# Shaping a minibinder for a Kp4 domain

An arginine, followed by a glycine and a pair of serines, brings a long, positively charged side chain to an otherwise modest loop of our target, a killer toxin Kp4 domain-containing protein from Dikarya. Let's see what changes when we mutate a helical, 91-residue minibinder against this protein.

Here is the target: MQISQLLLATVAGLATTTSAALGINCRGSSLCSGDHVLSELNTKVQALPDSNTYGNGVHIACVGHICAFLQNISGTKTGAEVKQYVQNLLNHGCKTCGSDPTEPGNNVDNGELTVNYVSSP

And here is the starting binder: SDDIFSFFSSKDARAFDKAMNDFYSFRDKNEGSSKGRAASDFARRFEKNFGARGARAAREMRSRRFKSNDDFFNFMGNQFDRQARRLERAA

A model of the two together, with the target as the first chain:
């Protein structure tokens, strides 16, 4: 009478993931270039006040045309939070551009800090 | 005729940058999808955001016969890159 462990096996057959949600990544515009750009950008970001707040689309810091900004968030994020997001991109191995989810679950759909090319820094 | 984003002027640079980055987020979320509806889905979002000003671009996204979602993504990336360079030179 030890059949209680079969309950977990039946769900896996129905919920096979076909395409995973996109987590932390180093993608961006084809105009993203420069092996040192993200580390330079992070240096600027680390100098910002922790108490600052940023909404969607605000260019938080830029190196040339490569800027950090938030996308798809609710409300605002603090400078302290943004510092962690950009550091996460560096730790992930990104050199120039990338996106870090702002919410648990490693899914950019729920909000992201993105580093990407902009036409007007 | 091939420049679907030429309606963005230098006074629209912030709106253009938002549109370009919305596209990259959309591409990243839809990469690997087998459904083949990326062009119509993005066109709907784009038209909602830009109304009559974006209607020609949205119509081009809908009416072109892209061979795959990747074909659409490459077309759009090229369109955004070309317009971004034009706005950069005009600044």

Every structure and outcome you will meet is computed, with no affinity measurement behind it. A script chooses the mutations, and each mutant is built on the current lead and compared with it. At first that is the starting binder, which the prediction cannot place on the target with confidence.

## The binder's first and fourth helices

We begin with R14L, in helix 1, which underperforms in silico. A charged arginine gives way to a hydrophobic leucine, but neither version has a reliable placement, so we have no contacts to explain the result.

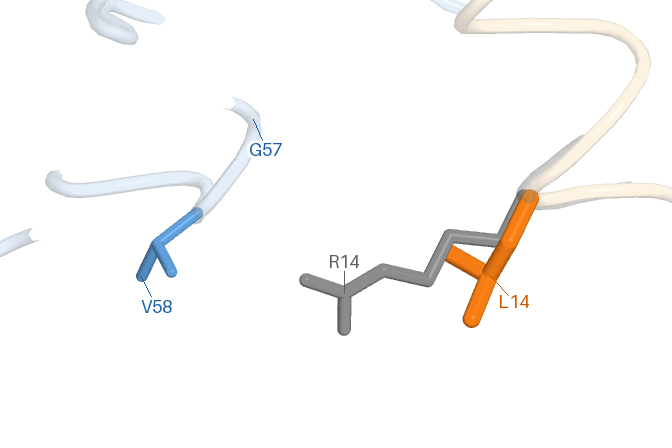
R14L near the target's Gly57 and Val58, with the old side chain in gray, the new one in orange and target residues in blue. In every panel, a dashed line is a polar contact in that particular model; the description keeps to bonds found in a majority of the models.

Further along the same helix, R27N is predicted to bind more weakly. The binder's Arg27 becomes shorter and neutral, and the complex remains too uncertain to interpret.

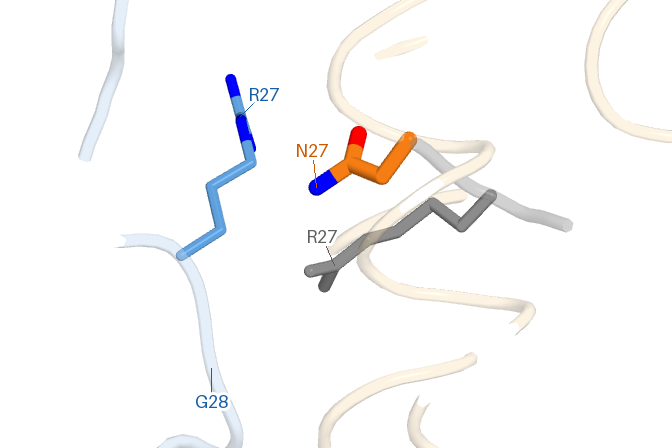
R27N with the target's Arg27 and Gly28.

With R85N, predicted binding is reduced. This is the same substitution in helix 4, and again there is no dependable interface before or after.

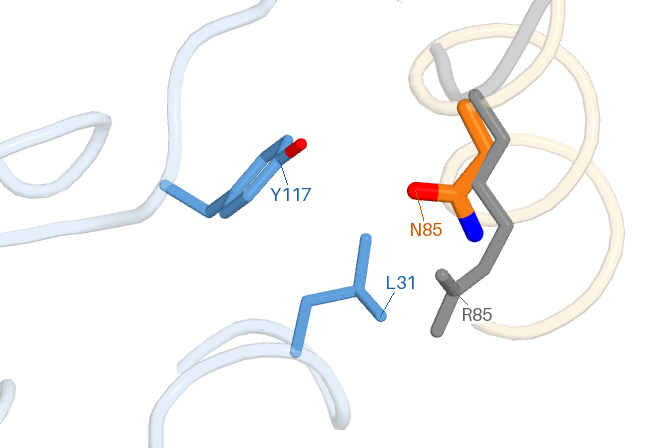
R85N with the target's Leu31 and Tyr117.

Back in helix 1, Y24M comes out behind in the prediction. Flexible methionine replaces the ring and hydroxyl of the binder's Tyr24, though we cannot tell what either residue touches.

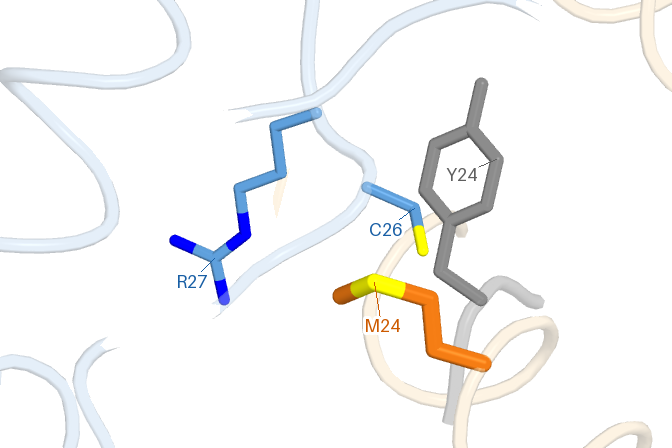
Y24M with the target's Cys26 and Arg27, the old binder overlaid on the new pose.

Y24F+E31L is expected to reduce affinity. It keeps the ring without its hydroxyl and makes an acidic loop position hydrophobic. The placement is still unresolved, and we cannot separate the two effects.

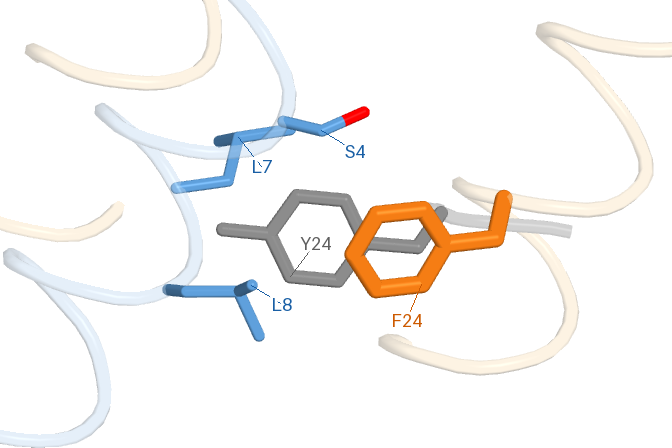
Y24F with the target's Ser4, Leu7 and Leu8, the old binder overlaid on the new pose.

N21Q+S25R outperforms the starting binder in silico and becomes the current lead. Where we had no trustworthy contacts, we now have an interface to read. The binder's Gln21 lies against the target's strand residues Phe69 and Asn116, hydrogen bonding to Asn116 and to the backbone of Tyr117. One helical turn away, the binder's Arg25 forms salt bridges with the target's Asp109 and Glu112.

Both new side chains are longer than the old ones, so reach may matter, along with a positive charge facing an acidic patch. Because they arrive together, neither gets the credit alone.

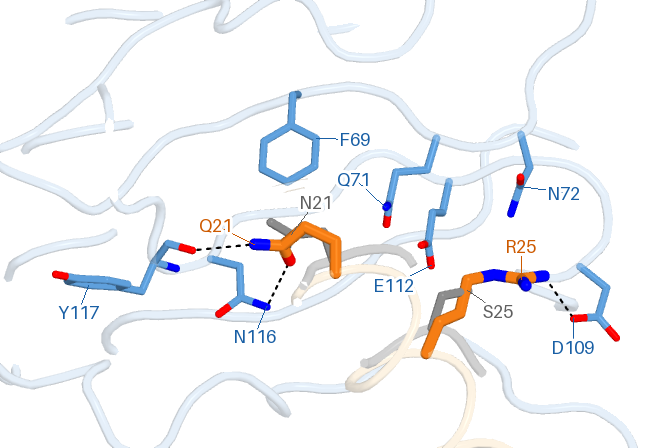
N21Q+S25R among the target's Phe69, Asp109, Glu112, Asn116 and Tyr117.

## Helix 1 and the loop that follows it

R27Y is predicted to bind far more weakly. In the current lead, the binder's Arg27 hydrogen bonds to the backbone of the target's Gly28. With tyrosine there, the whole placement becomes uncertain. Plausibly, arginine's long, flexible chain delivers a hydrogen bond donor where a rigid ring cannot.

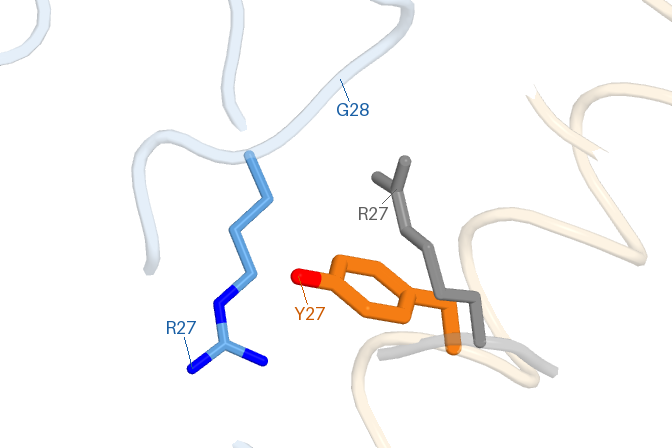
R27Y beside the target's Arg27 and Gly28.

Next door, D28N is expected to enhance affinity, and we carry it forward. The binder's Asp28 rests against the target's Leu22 and Arg27 and makes a salt bridge with that arginine. Asparagine keeps the Leu22 contact and gives up the bridge.

The contacts alone don't explain a gain. One possibility is that a neutral amide is less costly to shield from water beside a leucine than a carboxylate is.

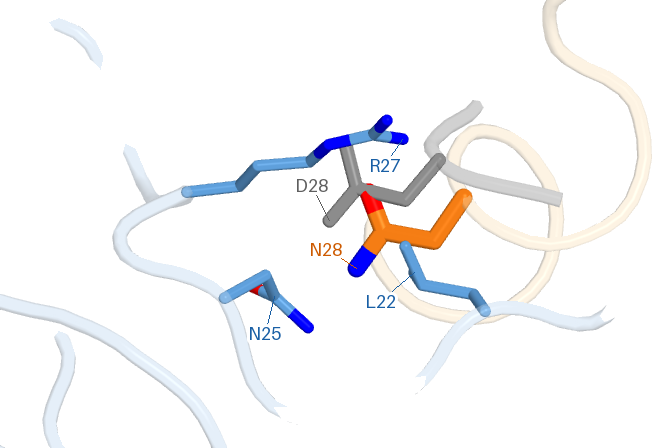
D28N with the target's Leu22, Asn25 and Arg27.

M20I+R25T falls far behind in the prediction. In the current lead, the binder's Met20 leans on the target's Tyr117, while its Arg25 lies against Asn72 and pairs with Glu112. The mutant has no convincing position on the target. Threonine can supply neither arginine's reach nor its charge, and both replacements are beta-branched, which helices tend to disfavor. Either mutation could be responsible.

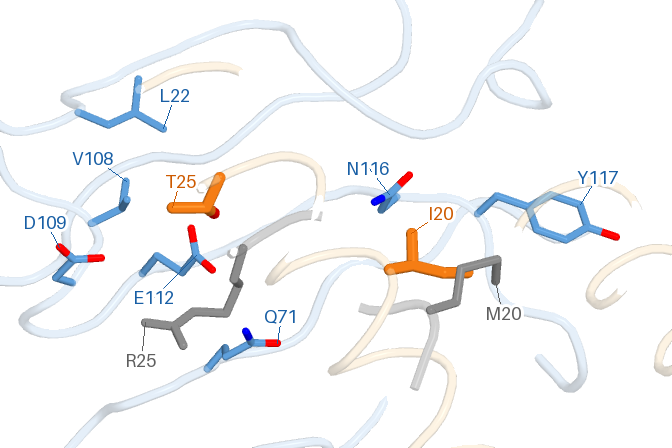
M20I+R25T with target residues including Gln71, Asp109, Glu112 and Tyr117.

For E31Q, predicted binding is sharply reduced. The binder's Glu31, in the loop after helix 1, forms a salt bridge with the target's Arg27, and glutamine makes a hydrogen bond to it instead. Since the two are nearly the same size, charge is the likely difference.

Compare this with D28N. Each mutation turns an acid paired with the same arginine into an amide, yet the outcomes are opposite. Seeing a salt bridge in a model doesn't tell you what it is worth.

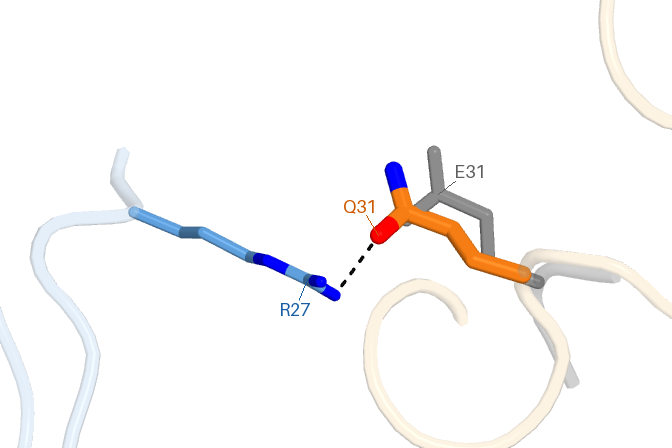
E31Q facing the target's Arg27.

Q21T underperforms by a wide margin in silico. The binder's Gln21 sits against the target's Phe69 and hydrogen bonds to Asn116 and the Tyr117 backbone, whereas the threonine mutant cannot be placed reliably. This time position 21 changes alone. Threonine is polar but short, as the original asparagine is, which suggests that the site needs an amide held at glutamine's length.

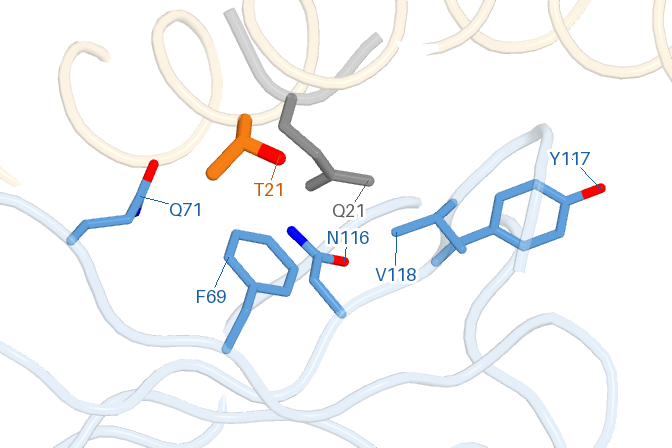
Q21T with the target's Phe69, Gln71, Asn116, Tyr117 and Val118.

## Around the target's Gly28 loop and Tyr117

R27Y+E88D is expected to reduce affinity greatly. The current lead uses its Arg27 to reach the target's Gly28 backbone, and its Glu88, in helix 4, to touch His65 and hydrogen bond to Tyr117. No clear binding arrangement survives in the mutant. R27Y has already produced a large loss alone, so we learn little about shortening the acid at position 88.

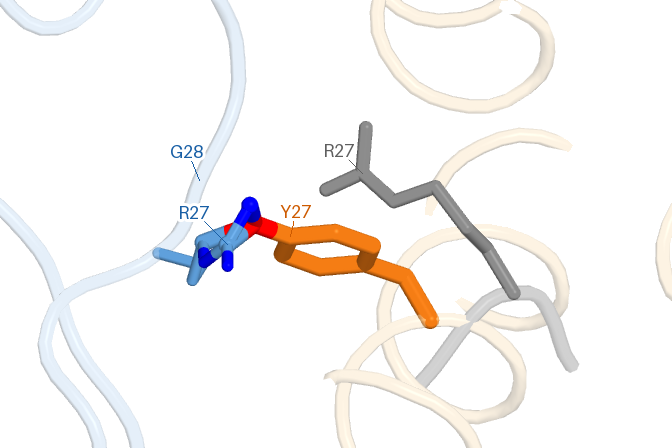
The R27Y mutation of this pair, with the target's Arg27 and Gly28.

Y24Q+K29H, both in helix 1, comes out behind in the prediction. The binder's Tyr24 lies against the target's Ser29 and Asn116 and hydrogen bonds to Ser29, while glutamine only rests on Gly28. The binder's Lys29 has a salt bridge to the target's Asp109. Histidine replaces it with a hydrogen bond, and also touches the target's Ser19, bonding to it through a backbone group.

Elsewhere, the binder's Arg25 gains a salt bridge to Asp109 and its Asn28 a hydrogen bond to the target's Arg27, but its own Arg27 lets go of Gly28. The new contacts apparently fail to make up for the old ones, though we cannot assign the loss to either mutation.

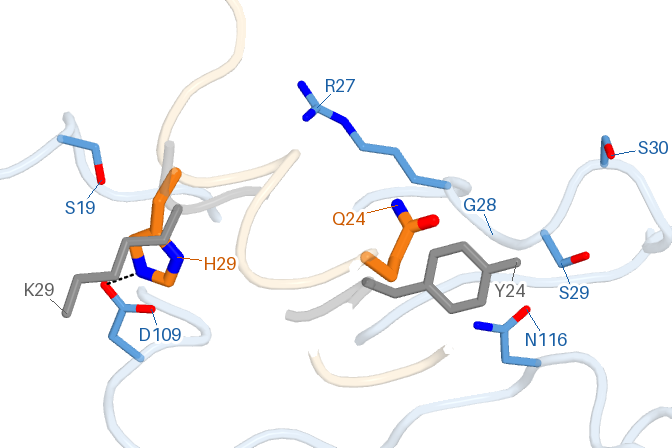
Y24Q+K29H with target residues including Ser19, Gly28, Ser29, Asp109 and Asn116.

With R27E, the binder is predicted to bind much more weakly. Its Arg27 donates a hydrogen bond to the target's Gly28 backbone, which a charged glutamate cannot do, and the mutant's placement is unclear. Asparagine, tyrosine and glutamate have now all fared worse here, consistent with a need for a long, positively charged donor.

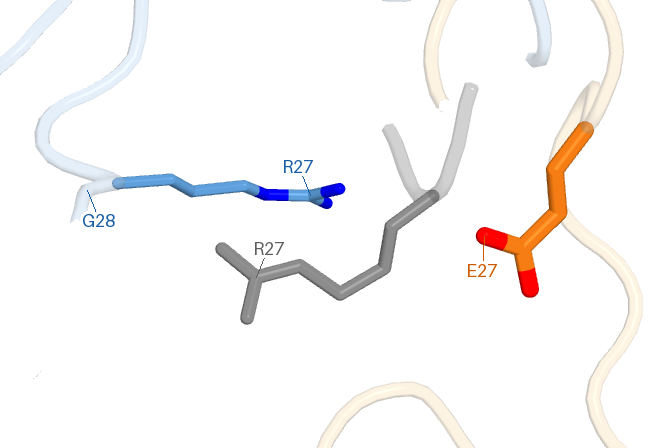
R27E with the target's Arg27 and Gly28, the mutant overlaid on the earlier design's pose.

## Along helix 4

D81L+R85V strongly underperforms in silico. In the current lead, the binder's Asp81 hydrogen bonds to the target's Ser29 and Ser30, and both Asp81 and Arg85 press against the target's Leu31. That leucine might seem to invite hydrophobic partners, yet the mutant loses any well-defined position. Leucine's side chain cannot bond to the serines, and valine may be too short to replace arginine's stalk. Either could contribute.

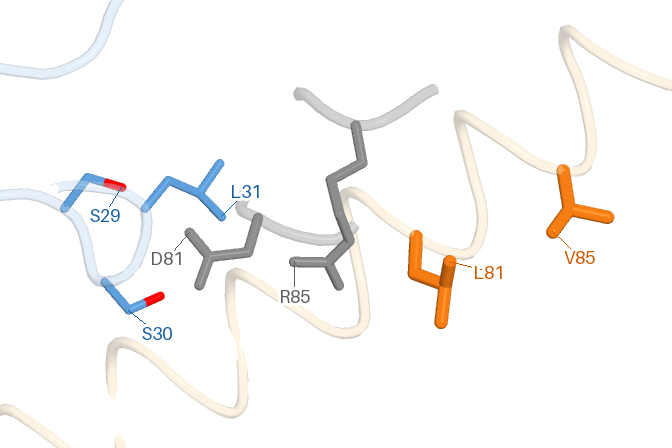
D81L+R85V with the target's Ser29, Ser30 and Leu31, the mutant overlaid on the earlier design's pose.

With E88A, predicted binding is improved, and this mutant becomes the current lead. The binder's Glu88 touches the target's His65 and hydrogen bonds to Tyr117, while alanine only grazes His65, Tyr117 and Ser119. Meanwhile, the binder's Arg25 gains a hydrogen bond to the target's Val108 backbone, and its Asp81 gains one to the Ser30 backbone. Perhaps a small, helix-friendly residue lets the binder settle more comfortably, outweighing the lost bond.

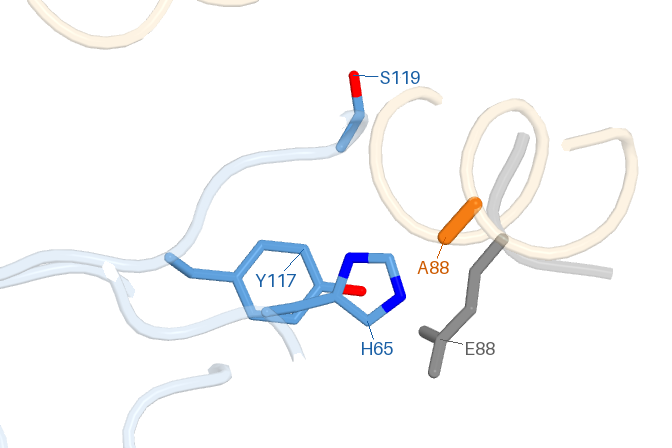
E88A with the target's His65, Tyr117 and Ser119.

## The interface as a whole

That mutant is the best design overall, carrying N21Q+S25R+D28N+E88A. It comes out far ahead of the starting binder in the prediction, and its modelled interface is confident.

Here is its sequence: SDDIFSFFSSKDARAFDKAMQDFYRFRNKNEGSSKGRAASDFARRFEKNFGARGARAAREMRSRRFKSNDDFFNFMGNQFDRQARRLARAA

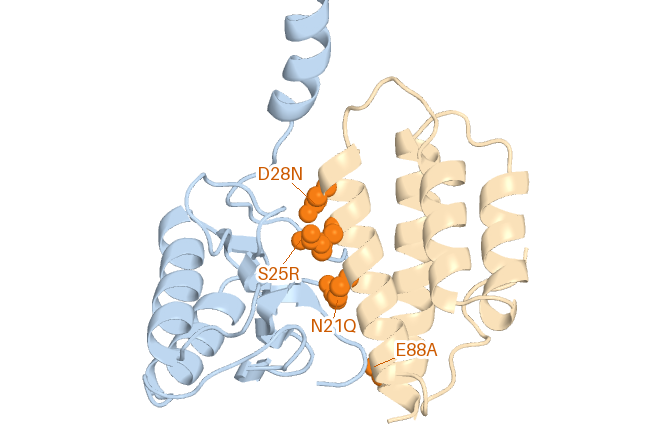
The final complex, with the target in pale blue, the binder in pale orange and side chains that differ from the start as orange spheres.

So what does this target want? The predictions favor a largely polar interface centered on the binder's helix 1. Position 21 prefers glutamine, reaching the target's Phe69, Asn116 and Tyr117 backbone. Arginine suits position 25, beside Glu112 and the Val108 backbone, although it is only ever changed alongside another residue.

At the target's Arg27 loop, the predictions favor arginine at binder position 27 for the Gly28 backbone, a negative charge at 31, and neutral asparagine at 28, which in the final model touches Leu22 and hydrogen bonds to the target's Arg27. The binder's Tyr24, against Ser29, is worth keeping, since no mutant replacing it comes out ahead.

On helix 4, they favor keeping Asp81 and Arg85 against the target's stretch from Ser29 to Leu31, with a small alanine at 88. The binder's Asp17, Ala84 and Leu87 add contacts along the target's Tyr117 to Ser120, but remain untested.

The changes to avoid, on these predictions, are shortening Gln21, replacing the binder's Arg27, neutralizing Glu31, putting beta-branched residues at 20 and 25 together, and making 81 and 85 hydrophobic together.